# A minibinder against an N-acetyltransferase domain, position by position

The target was an N-acetyltransferase domain-containing protein from Aquaspirillaceae, and the binder was a 91-residue minibinder.

Target sequence: MPNSSLLIREARLDDAHDAAEVVKLVDSYASDIIGGGKSLTPDVRERLIPALIAHPSKLIFLAFQGEEAVGLALCFIGFSSFQARPLINIHDLAVLPSHRGQGIGHRLIDAVAVRGREMGCCKMTLEVRPDNEPGLALYKKAGFNRSMLGNYPYWMMDKSL

Starting binder, the first template: SSRFTMLLWRGDGAIVITVEQDGDEVRVNARFLNEDGIDPDDEDFEEYLEELRRYFEKDVKEYGMDPKELMKKYEKELRELVEELRERRRR

Computed backbone of the complex, before any changes:
Amino acid sequence: MPNSSLLIREARLDDAHDAAEVVKLVDSYASDIIGGGKSLTPDVRERLIPALIAHPSKLIFLAFQGEEAVGLALCFIGFSSFQARPLINIHDLAVLPSHRGQGIGHRLIDAVAVRGREMGCCKMTLEVRPDNEPGLALYKKAGFNRSMLGNYPYWMMDKSL
Amino acid sequence: SSRFTMLLWRGDGAIVITVEQDGDEVRVNARFLNEDGIDPDDEDFEEYLEELRRYFEKDVKEYGMDPKELMKKYEKELRELVEELRERRRR
Repeated sequence: MPNSSLLIREARLDDAHDAAEVVKLVDSYASDIIGGGKSLTPDVRERLIPALIAHPSKLIFLAFQGEEAVGLALCFIGFSSFQARPLINIHDLAVLPSHRGQGIGHRLIDAVAVRGREMGCCKMTLEVRPDNEPGLALYKKAGFNRSMLGNYPYWMMDKSL
Repeated sequence: SSRFTMLLWRGDGAIVITVEQDGDEVRVNARFLNEDGIDPDDEDFEEYLEELRRYFEKDVKEYGMDPKELMKKYEKELRELVEELRERRRR
């Protein structure tokens, strides 16, 4: 019996179906406790796709089973001044709850890595809550390490504007 | 500069297709992810290759590219990739 195929490709934000799938998966991530526990507001939902289209340094993969996107890697391209090379930050890595535990998250990370190498990126980065045990296990298996300068981990800090 | 990348997973293996543009030249590359998970003697292998071809052709068109030359490059790259795998498995 043939196995179900998983297609991973870049999202085409000018395609209505892809756009809707991106919003669905970002909203699914936002609604998860790990993502903050609150779905996107209607205002954000309406602005997300136009804003992403206008954003110059994005990389978005969707994982499809048939026509349904069951996973998302929403990434932004940054820069390492010390290496004079780009880097990729994985901002959202989401898999629908019904499809977790099937290796889809790792396969999305692999797709990002393929594209990162083609772009000449020196590394991939992400932020993960320390209480997200499934996420930490995935990222360790995928080759991520805690960001360090010598023996000192970085703190993620922000300021409202 | 990369134009697009797609991967089609079947079981534990995938074929990755990358299209890059450098000035006026467009290149198509094909490779495996987890080659051991791909069995070219599987009864479904030809259907897998046809599924991959249909997705690639759709991507070429959706990105506004001329499929005539790109599909020729795709067929060459994929044929070579599969032939190399079959040769390694015969040894």

The structures and the binding outcomes below were all computed, not measured, and would need experiments to confirm them.

## Helix 1 beside the target's Arg9 and Arg12

The first round made one swap, D59V, in helix 1 of the binder. In the template, Asp59 formed a salt bridge with the target's Arg12. The interface with the target after D59V was predicted to be plausibly less stable, so Asp59 stayed. Val59 rested against the target's Arg9 but had no charge to offer Arg12. Met6 of the binder gained contacts with the target's Leu7 and Arg9, which evidently did not compensate. The likely reason is the lost charge pairing.

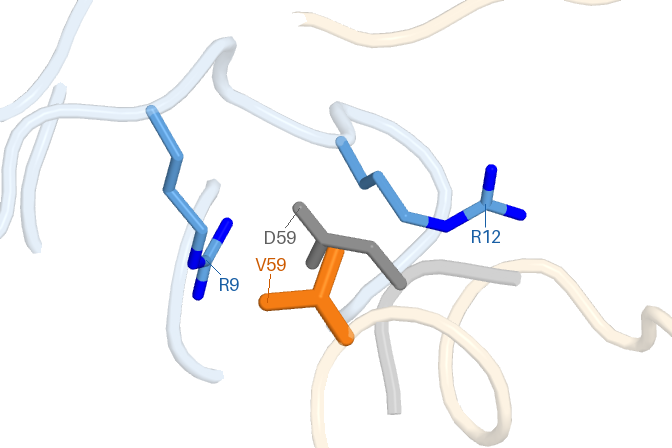
Close-up of D59V near the target's Arg9 and Arg12, with the old side chain in gray, the new one in orange and the target's residues in blue. These views use one predicted model apiece and draw its polar contacts as dashes; some don't hold up in repeat predictions, and the text doesn't count them.

The next round returned to the same position with D59E, again replacing the Asp59 that paired with the target's Arg12. Binding to the target, given D59E, was predicted to rise, and Glu59 entered the template. The new side chain formed salt bridges with both Arg9 and Arg12 and also lay against Arg9. Glutamate keeps the acid's charge and adds length, which probably let it combine pairing with packing.

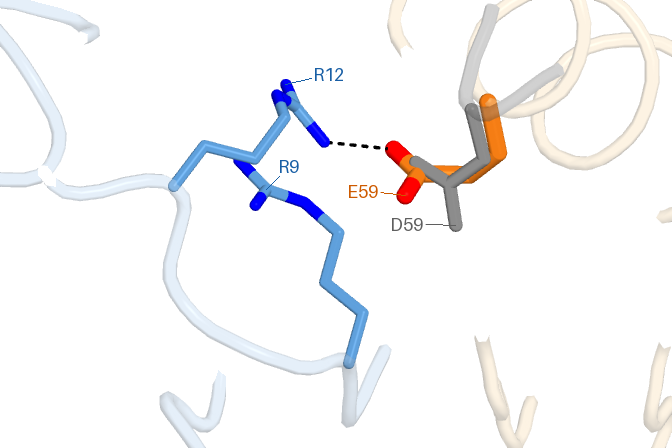
Close-up of D59E, with the target's Arg9 and Arg12.

## Strand 1 and its neighbors

Round three combined T5Y/M6D/Y55G. On strand 1 of the binder, Thr5 hydrogen-bonded to the target's Glu118 and Met6 sat against the target's Leu7; on helix 1, Tyr55 covered that same Leu7. The triple swap was predicted to be strongly detrimental to binding, relative to the template, and was dropped. The model could not place this variant on the target with confidence, so there were no new contacts to interpret. Removing two nonpolar contacts with Leu7 may have contributed, but the three swaps cannot be separated.

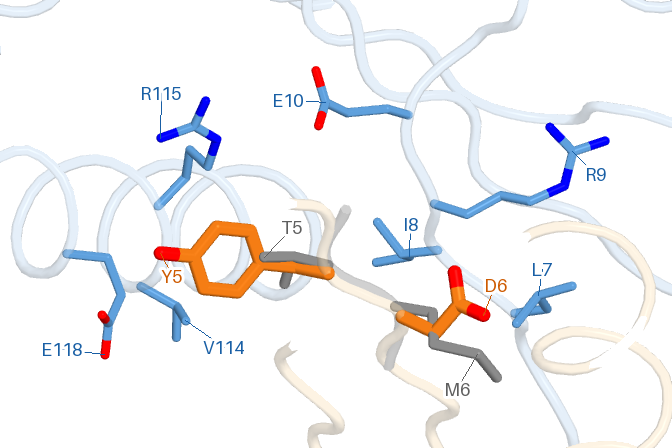
Close-up of T5Y and M6D, with the target's Leu7, Ile8, Arg9, Glu10, Val114, Arg115 and Glu118.

Round four tested L7P/T18V/E62M. Leu7, on strand 1, paired backbone to backbone with the target's Ile8 and packed against Ile8 and Ala111. Thr18, on strand 2, hydrogen-bonded to the target's Glu118 and touched it. Glu62, on helix 1, bridged to Arg12, although the like-charged Asp15 was close by. The resulting binder was predicted to be a much looser binder than the template, which stood unchanged. Pro7 kept the contacts of Leu7, but Val18 only touched Glu118 and Met62 only touched Arg12. Thr5 also lost its hydrogen bond to Glu118, and Tyr63 its contact with Arg12. The loss of polar and charged partners is a plausible cause, with no single swap isolated.

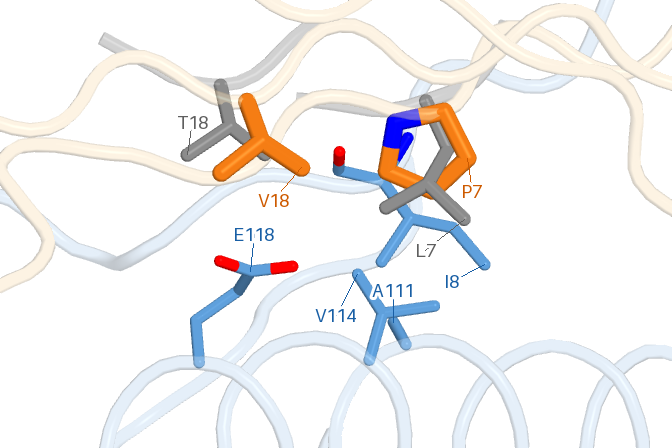
Close-up of L7P and T18V, with the target's Ile8, Ala111, Val114 and Glu118.

Round five stayed on strand 1 with F4M/L8A/W9N. Phe4 had only marginal contact with the target's Glu10, while Leu8 packed against Ser5 and Leu7. Trp9 paired through its backbone with Leu6 and covered Leu6, Ile8 and Arg107. The variant's predicted affinity probably sank far below the template's, and none of the swaps was kept. Asn9 retained the backbone pairing and added a hydrogen bond to Arg107, but no longer covered Ile8. Ala8 made only slight contact, and Met4 had no lasting partner. Less nonpolar surface at the interface is the likeliest common factor.

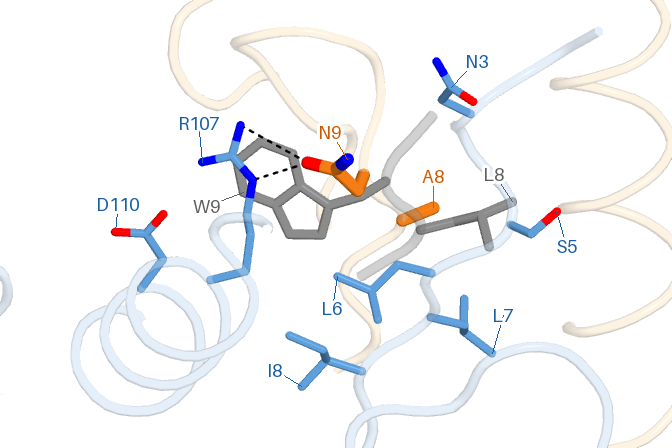
Close-up of W9N and L8A, with the target's Asn3, Ser5, Leu6, Leu7, Ile8, Arg107 and Asp110.

Round six brought together W9E/E51T/Y55I. Trp9 had the contacts just described, Glu51 on helix 1 hydrogen-bonded to the target's Ser5, and Tyr55 packed against Leu7. This combination was worth a look because it was predicted to impair binding severely; the template was retained. Again no reliable placement emerged, so the contacts explain nothing directly. Replacing a large aromatic residue with a charged one beside Leu6 and Ile8 may have hurt, though the other two swaps could share the blame.

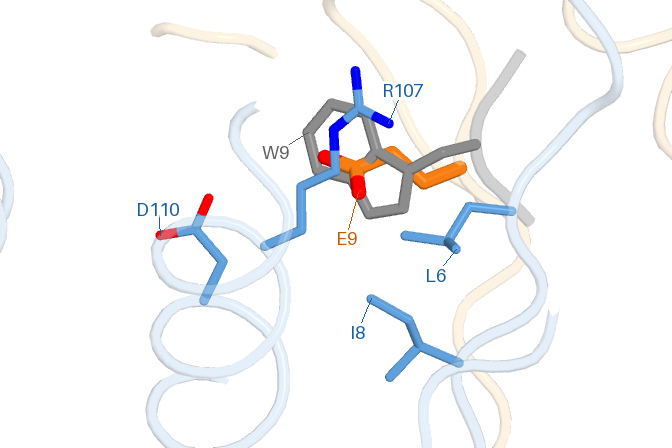
Close-up of W9E, with the target's Leu6, Ile8, Arg107 and Asp110.

## Position 7 and the strand around it

Round seven isolated L7R, at the strand 1 residue that packed against the target's Ile8 and Ala111. The interface after L7R was predicted to be plausibly less stable, and Leu7 remained. Arg7 preserved the backbone pairing and both packing contacts. Elsewhere, Tyr55 gained a hydrogen bond to the backbone of the target's Gly66, and Lys58 a salt bridge with Glu67. Against that, Thr5 and Thr18 both lost their hydrogen bonds to Glu118, and Trp9 its contact with Ile8. A charged side chain probably suits this nonpolar spot poorly.

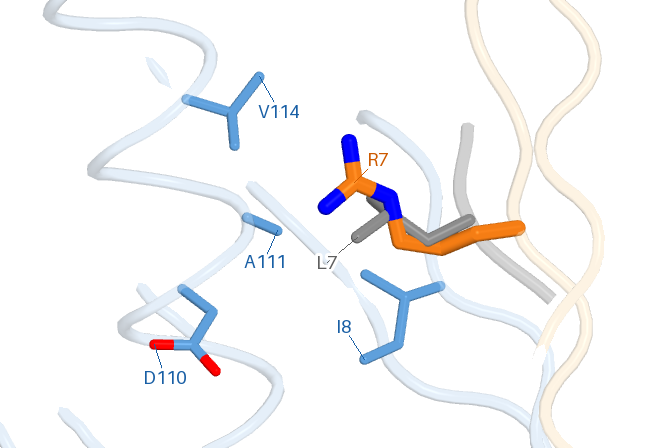
Close-up of L7R, with the target's Ile8, Asp110, Ala111 and Val114.

Round eight joined L8V/E20P/E59D. Leu8 packed against the target's Ser5 and Leu7, and Glu20, on strand 2, lay near the like-charged Glu118. Glu59 bridged to Arg9 and Arg12 while resting on Arg9. Binding, given these three swaps, was predicted to drop sharply, and the template did not change. Asp59 still bridged to both arginines but no longer packed against Arg9, Val8 made only light contact, and Pro20 had no steady partner. Leu7 also lost its packing on Ile8. Smaller side chains at positions 8 and 59 may have thinned the interface, but proline's effect on strand 2 cannot be ruled out.

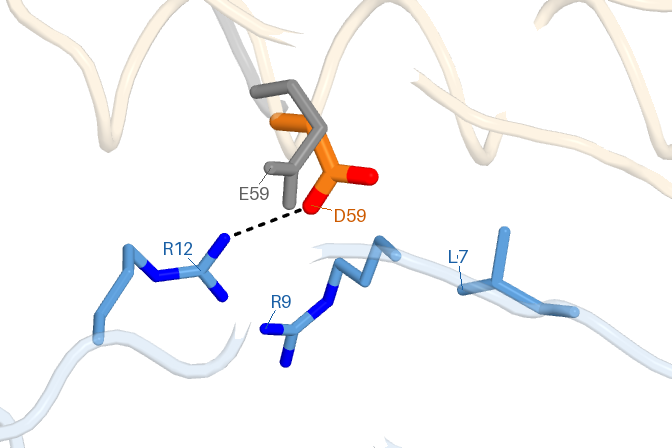
Close-up of E59D, with the target's Leu7, Arg9 and Arg12.

Round nine tried L7Y alone, in the same place beside the target's Ile8 and Ala111. The swap was predicted to be detrimental to binding, relative to the template, so Leu7 stayed once more. Tyr7 reproduced the contacts of Leu7 itself, yet the hydrogen bonds from Thr5 and Thr18 to Glu118 disappeared, as did the packing of Trp9 on Ile8. The larger side chain may have disturbed its neighbors.

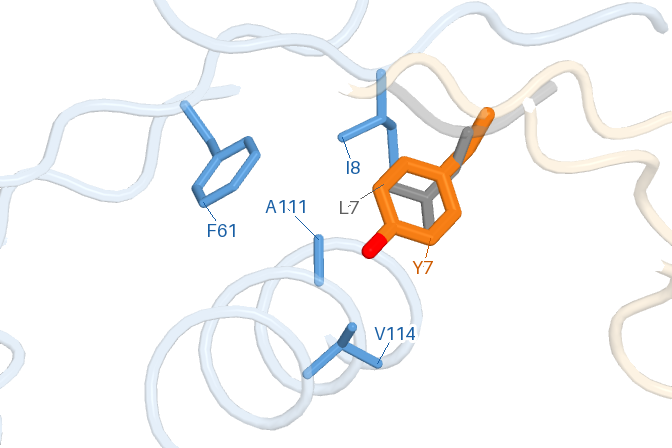
Close-up of L7Y, with the target's Ile8, Phe61, Ala111 and Val114.

Round ten evaluated M6W/W9L/L33I. Met6 packed against the target's Leu7, Trp9 covered Leu6, Ile8 and Arg107, and Leu33, on strand 3, skirted Asp110 and Val114. The outcome was predicted to be a far looser binder than the template, which carried on unaltered. The pose was too uncertain to yield contacts. All three replacements were nonpolar, so loss of greasy character cannot be the explanation; a mismatch of size or shape is possible but unproven.

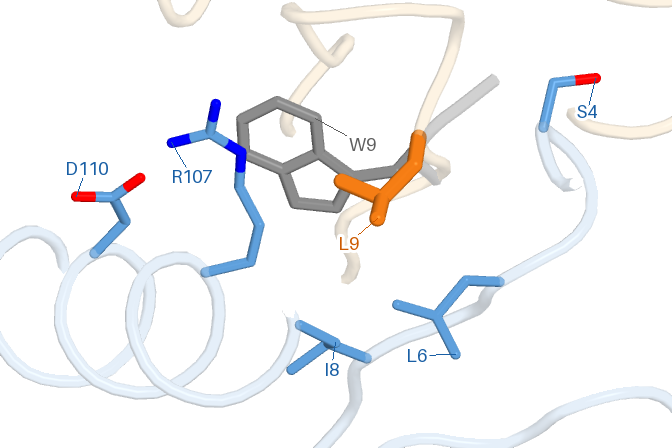
Close-up of W9L, with the target's Ser4, Leu6, Ile8, Arg107 and Asp110.

## Strand 2 and the face of helix 1

Round eleven made the swap D22E on strand 2, where Asp22 had no steady contact with the target. The variant's predicted affinity probably stayed level with the template's, and Asp22 was retained. Glu22 was equally detached. Trp9 lost its contact with Ile8, but the overall prediction hardly moved. A conservative swap away from the interface would be expected to matter little.

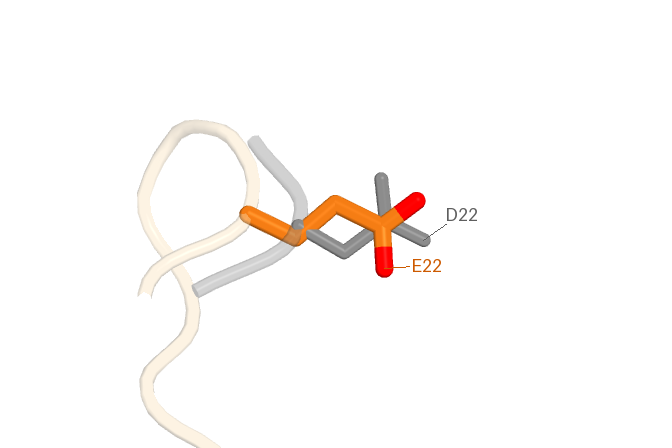
Close-up of D22E, with no target residue close enough to be drawn.

Round twelve combined M6R/E62D/Y63H. Met6 packed against the target's Leu7; on helix 1, Glu62 bridged to Arg12 and Tyr63 packed against it. The set was worth a look because it was predicted to impair binding greatly, and it was not adopted. Asp62 kept the salt bridge, whereas His63 made only faint contact with Arg12 and Arg6 only grazed Leu7, Ile8 and Arg9. The weakened packing at positions 6 and 63 is a reasonable suspect, though the two were not tested apart.

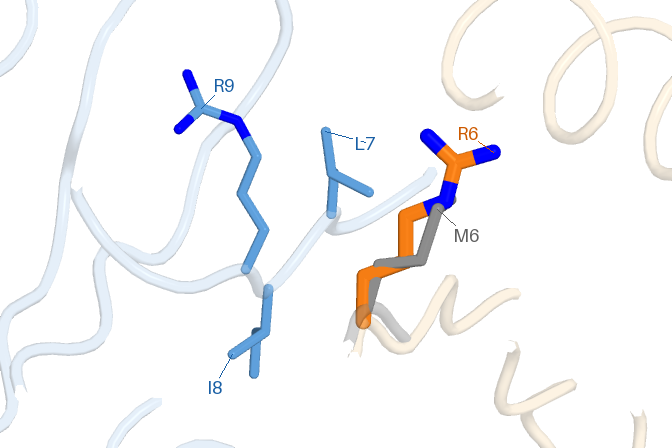
Close-up of M6R, with the target's Leu7, Ile8 and Arg9.

Round thirteen tested Y55H alone, at the helix 1 residue lying on the target's Leu7. The interface was predicted to be plausibly as stable as before, and Tyr55 was kept. His55 still covered Leu7, although Met6 lost its contact there. Both side chains are aromatic, which may be why one could stand in for the other.

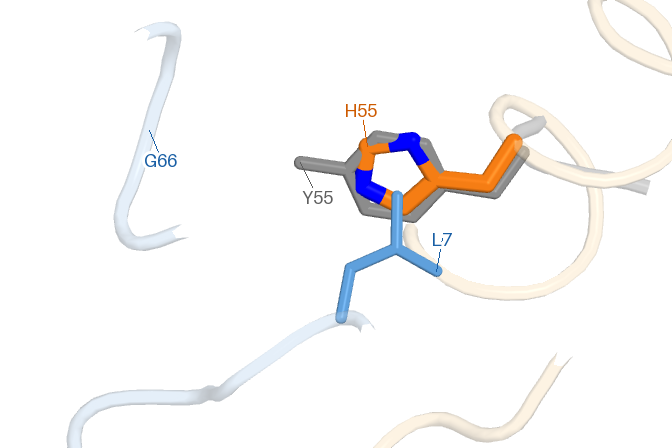
Close-up of Y55H, with the target's Leu7 and Gly66.

## From the end of strand 1 back to helix 1

Round fourteen assembled W9F/R10Y/E59L. Trp9 covered Leu6, Ile8 and Arg107, Arg10 hydrogen-bonded to the target's Ser5, and Glu59 held Arg9 and Arg12. Binding, given the three swaps, was predicted to drop, and the template remained in place. Phe9 kept the backbone pairing but not the packing on Leu6, Tyr10 found no steady partner, and Leu59 touched Arg9 without any salt bridge. New contacts elsewhere, including one between Lys58 and Glu67, did not offset this. The missing negative charge at position 59 probably contributed.

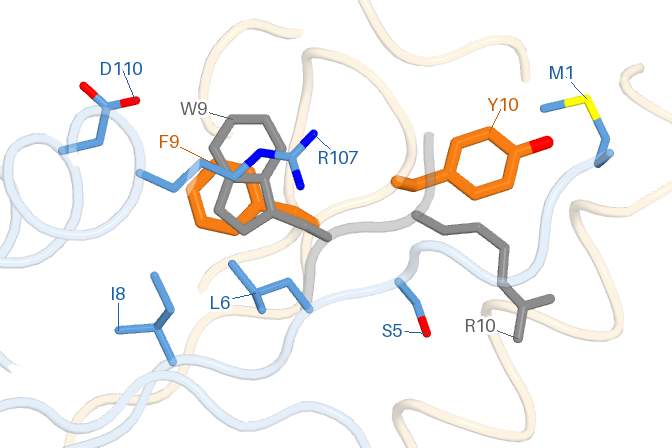
Close-up of W9F and R10Y, with the target's Met1, Ser5, Leu6, Ile8, Arg107 and Asp110.

Round fifteen put together T18S/Y63R/R91Q. Thr18 hydrogen-bonded to and packed against the target's Glu118, Tyr63 rested on Arg12, and Arg91, near the binder's C-terminus, touched nothing. The trio was predicted to be beneficial for binding, relative to the template, and all three swaps were carried forward. Ser18 kept the hydrogen bond, and Gln91 remained without contact. Arg63 still packed against Arg12 and its side chain hydrogen-bonded to the backbone of Glu10, despite the like charges of Arg9 and Arg12 nearby. That added bond may have helped, but the gain belongs to the set.

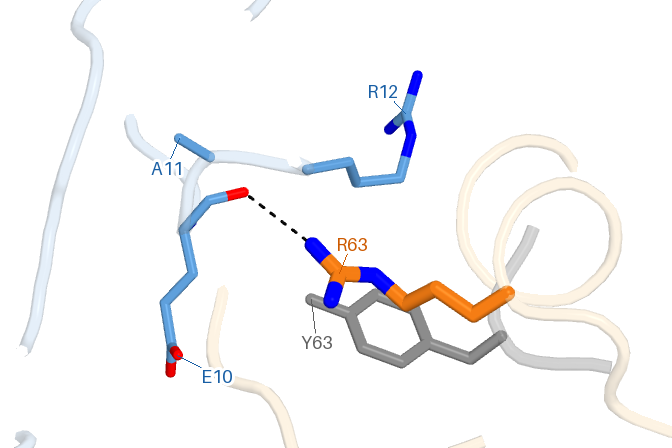
Close-up of Y63R, with the target's Glu10, Ala11 and Arg12.

## Residues behind the interface, and strand 1 again

Round sixteen changed F32A/K61R/L70A, on strand 3, helix 1 and helix 2. None of the three original residues had a steady contact with the target. The result was predicted to be a much looser binder than the template, and the swaps were discarded. The replacements made no contacts either, yet Leu7 lost its packing on Ile8 and Arg63 its hydrogen bond to Glu10. Direct contacts do not explain the size of the drop; trimming two large nonpolar residues to alanine may have weakened the binder's own fold.

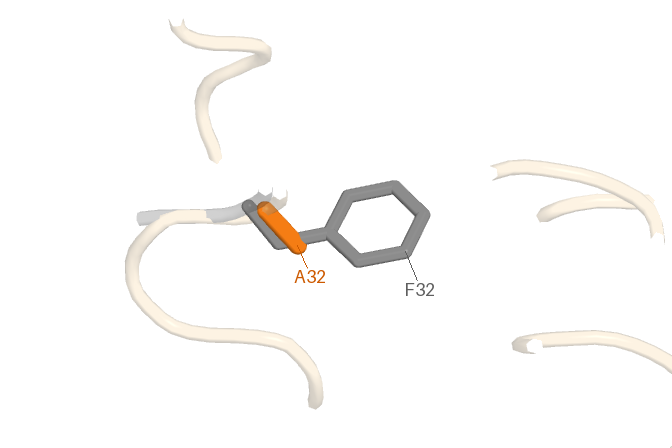
Close-up of F32A, with no target residue close enough to be drawn.

Round seventeen revisited strand 1 with F4N/T5Y/L7Y. Phe4 had marginal contact with Glu10. Thr5 hydrogen-bonded to Glu10 through its backbone and also to Glu118, and Leu7 packed against Ile8 and Ala111. The variant's predicted affinity probably sank far below the template's, which was left as it was. No dependable pose was obtained, so the cause stays open, though added bulk at positions 5 and 7 may have been poorly accommodated.

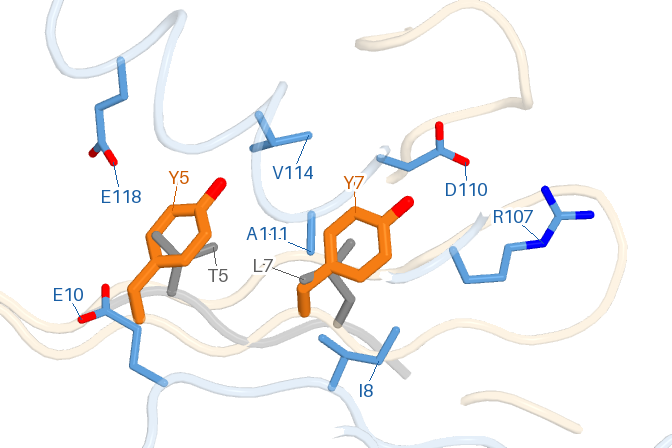
Close-up of L7Y and T5Y, with the target's Ile8, Glu10, Arg107, Asp110, Ala111, Val114 and Glu118.

The best design overall was therefore the template set in round fifteen, which differs from the start by T18S/D59E/Y63R/R91Q and is predicted to bind better than it.

Final binder: SSRFTMLLWRGDGAIVISVEQDGDEVRVNARFLNEDGIDPDDEDFEEYLEELRRYFEKEVKERGMDPKELMKKYEKELRELVEELRERRRQ

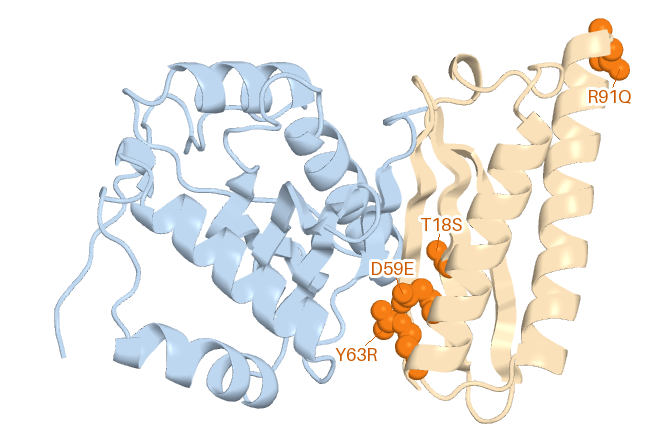
The whole final complex, with the target in pale blue, the binder in pale orange and the side chains that differ from the start as orange spheres.

## What this target wants from a binder

The predictions favor a strand that pairs with the target's Leu6 and Ile8 and a helix that offers negative charge to Arg9 and Arg12. Position 59 gives the clearest lesson: glutamate surpassed aspartate, and valine, tested alone, was worse. Leucine in a combination also fared poorly.

At position 7, leucine is favored beside Ile8 and Ala111. Arginine and tyrosine each lowered the prediction alone, even while keeping its direct contacts, so a contact list can miss part of the cost. At position 9, tryptophan is the cautious choice: asparagine, glutamate, leucine and phenylalanine all appeared in losing sets, but never alone. Similar caution favors methionine at position 6 and leucine at position 8.

Near Glu118, a small hydroxyl side chain at positions 5 and 18 fits the predicted hydrogen bonds. Position 55 accepts tyrosine or histidine over Leu7. Arginine at position 63 is promising but was never separated from its companions. What to avoid, on these predictions, is losing the acid at 59, placing charge or extra bulk at 7, and cutting back large nonpolar residues behind the interface without checking the fold.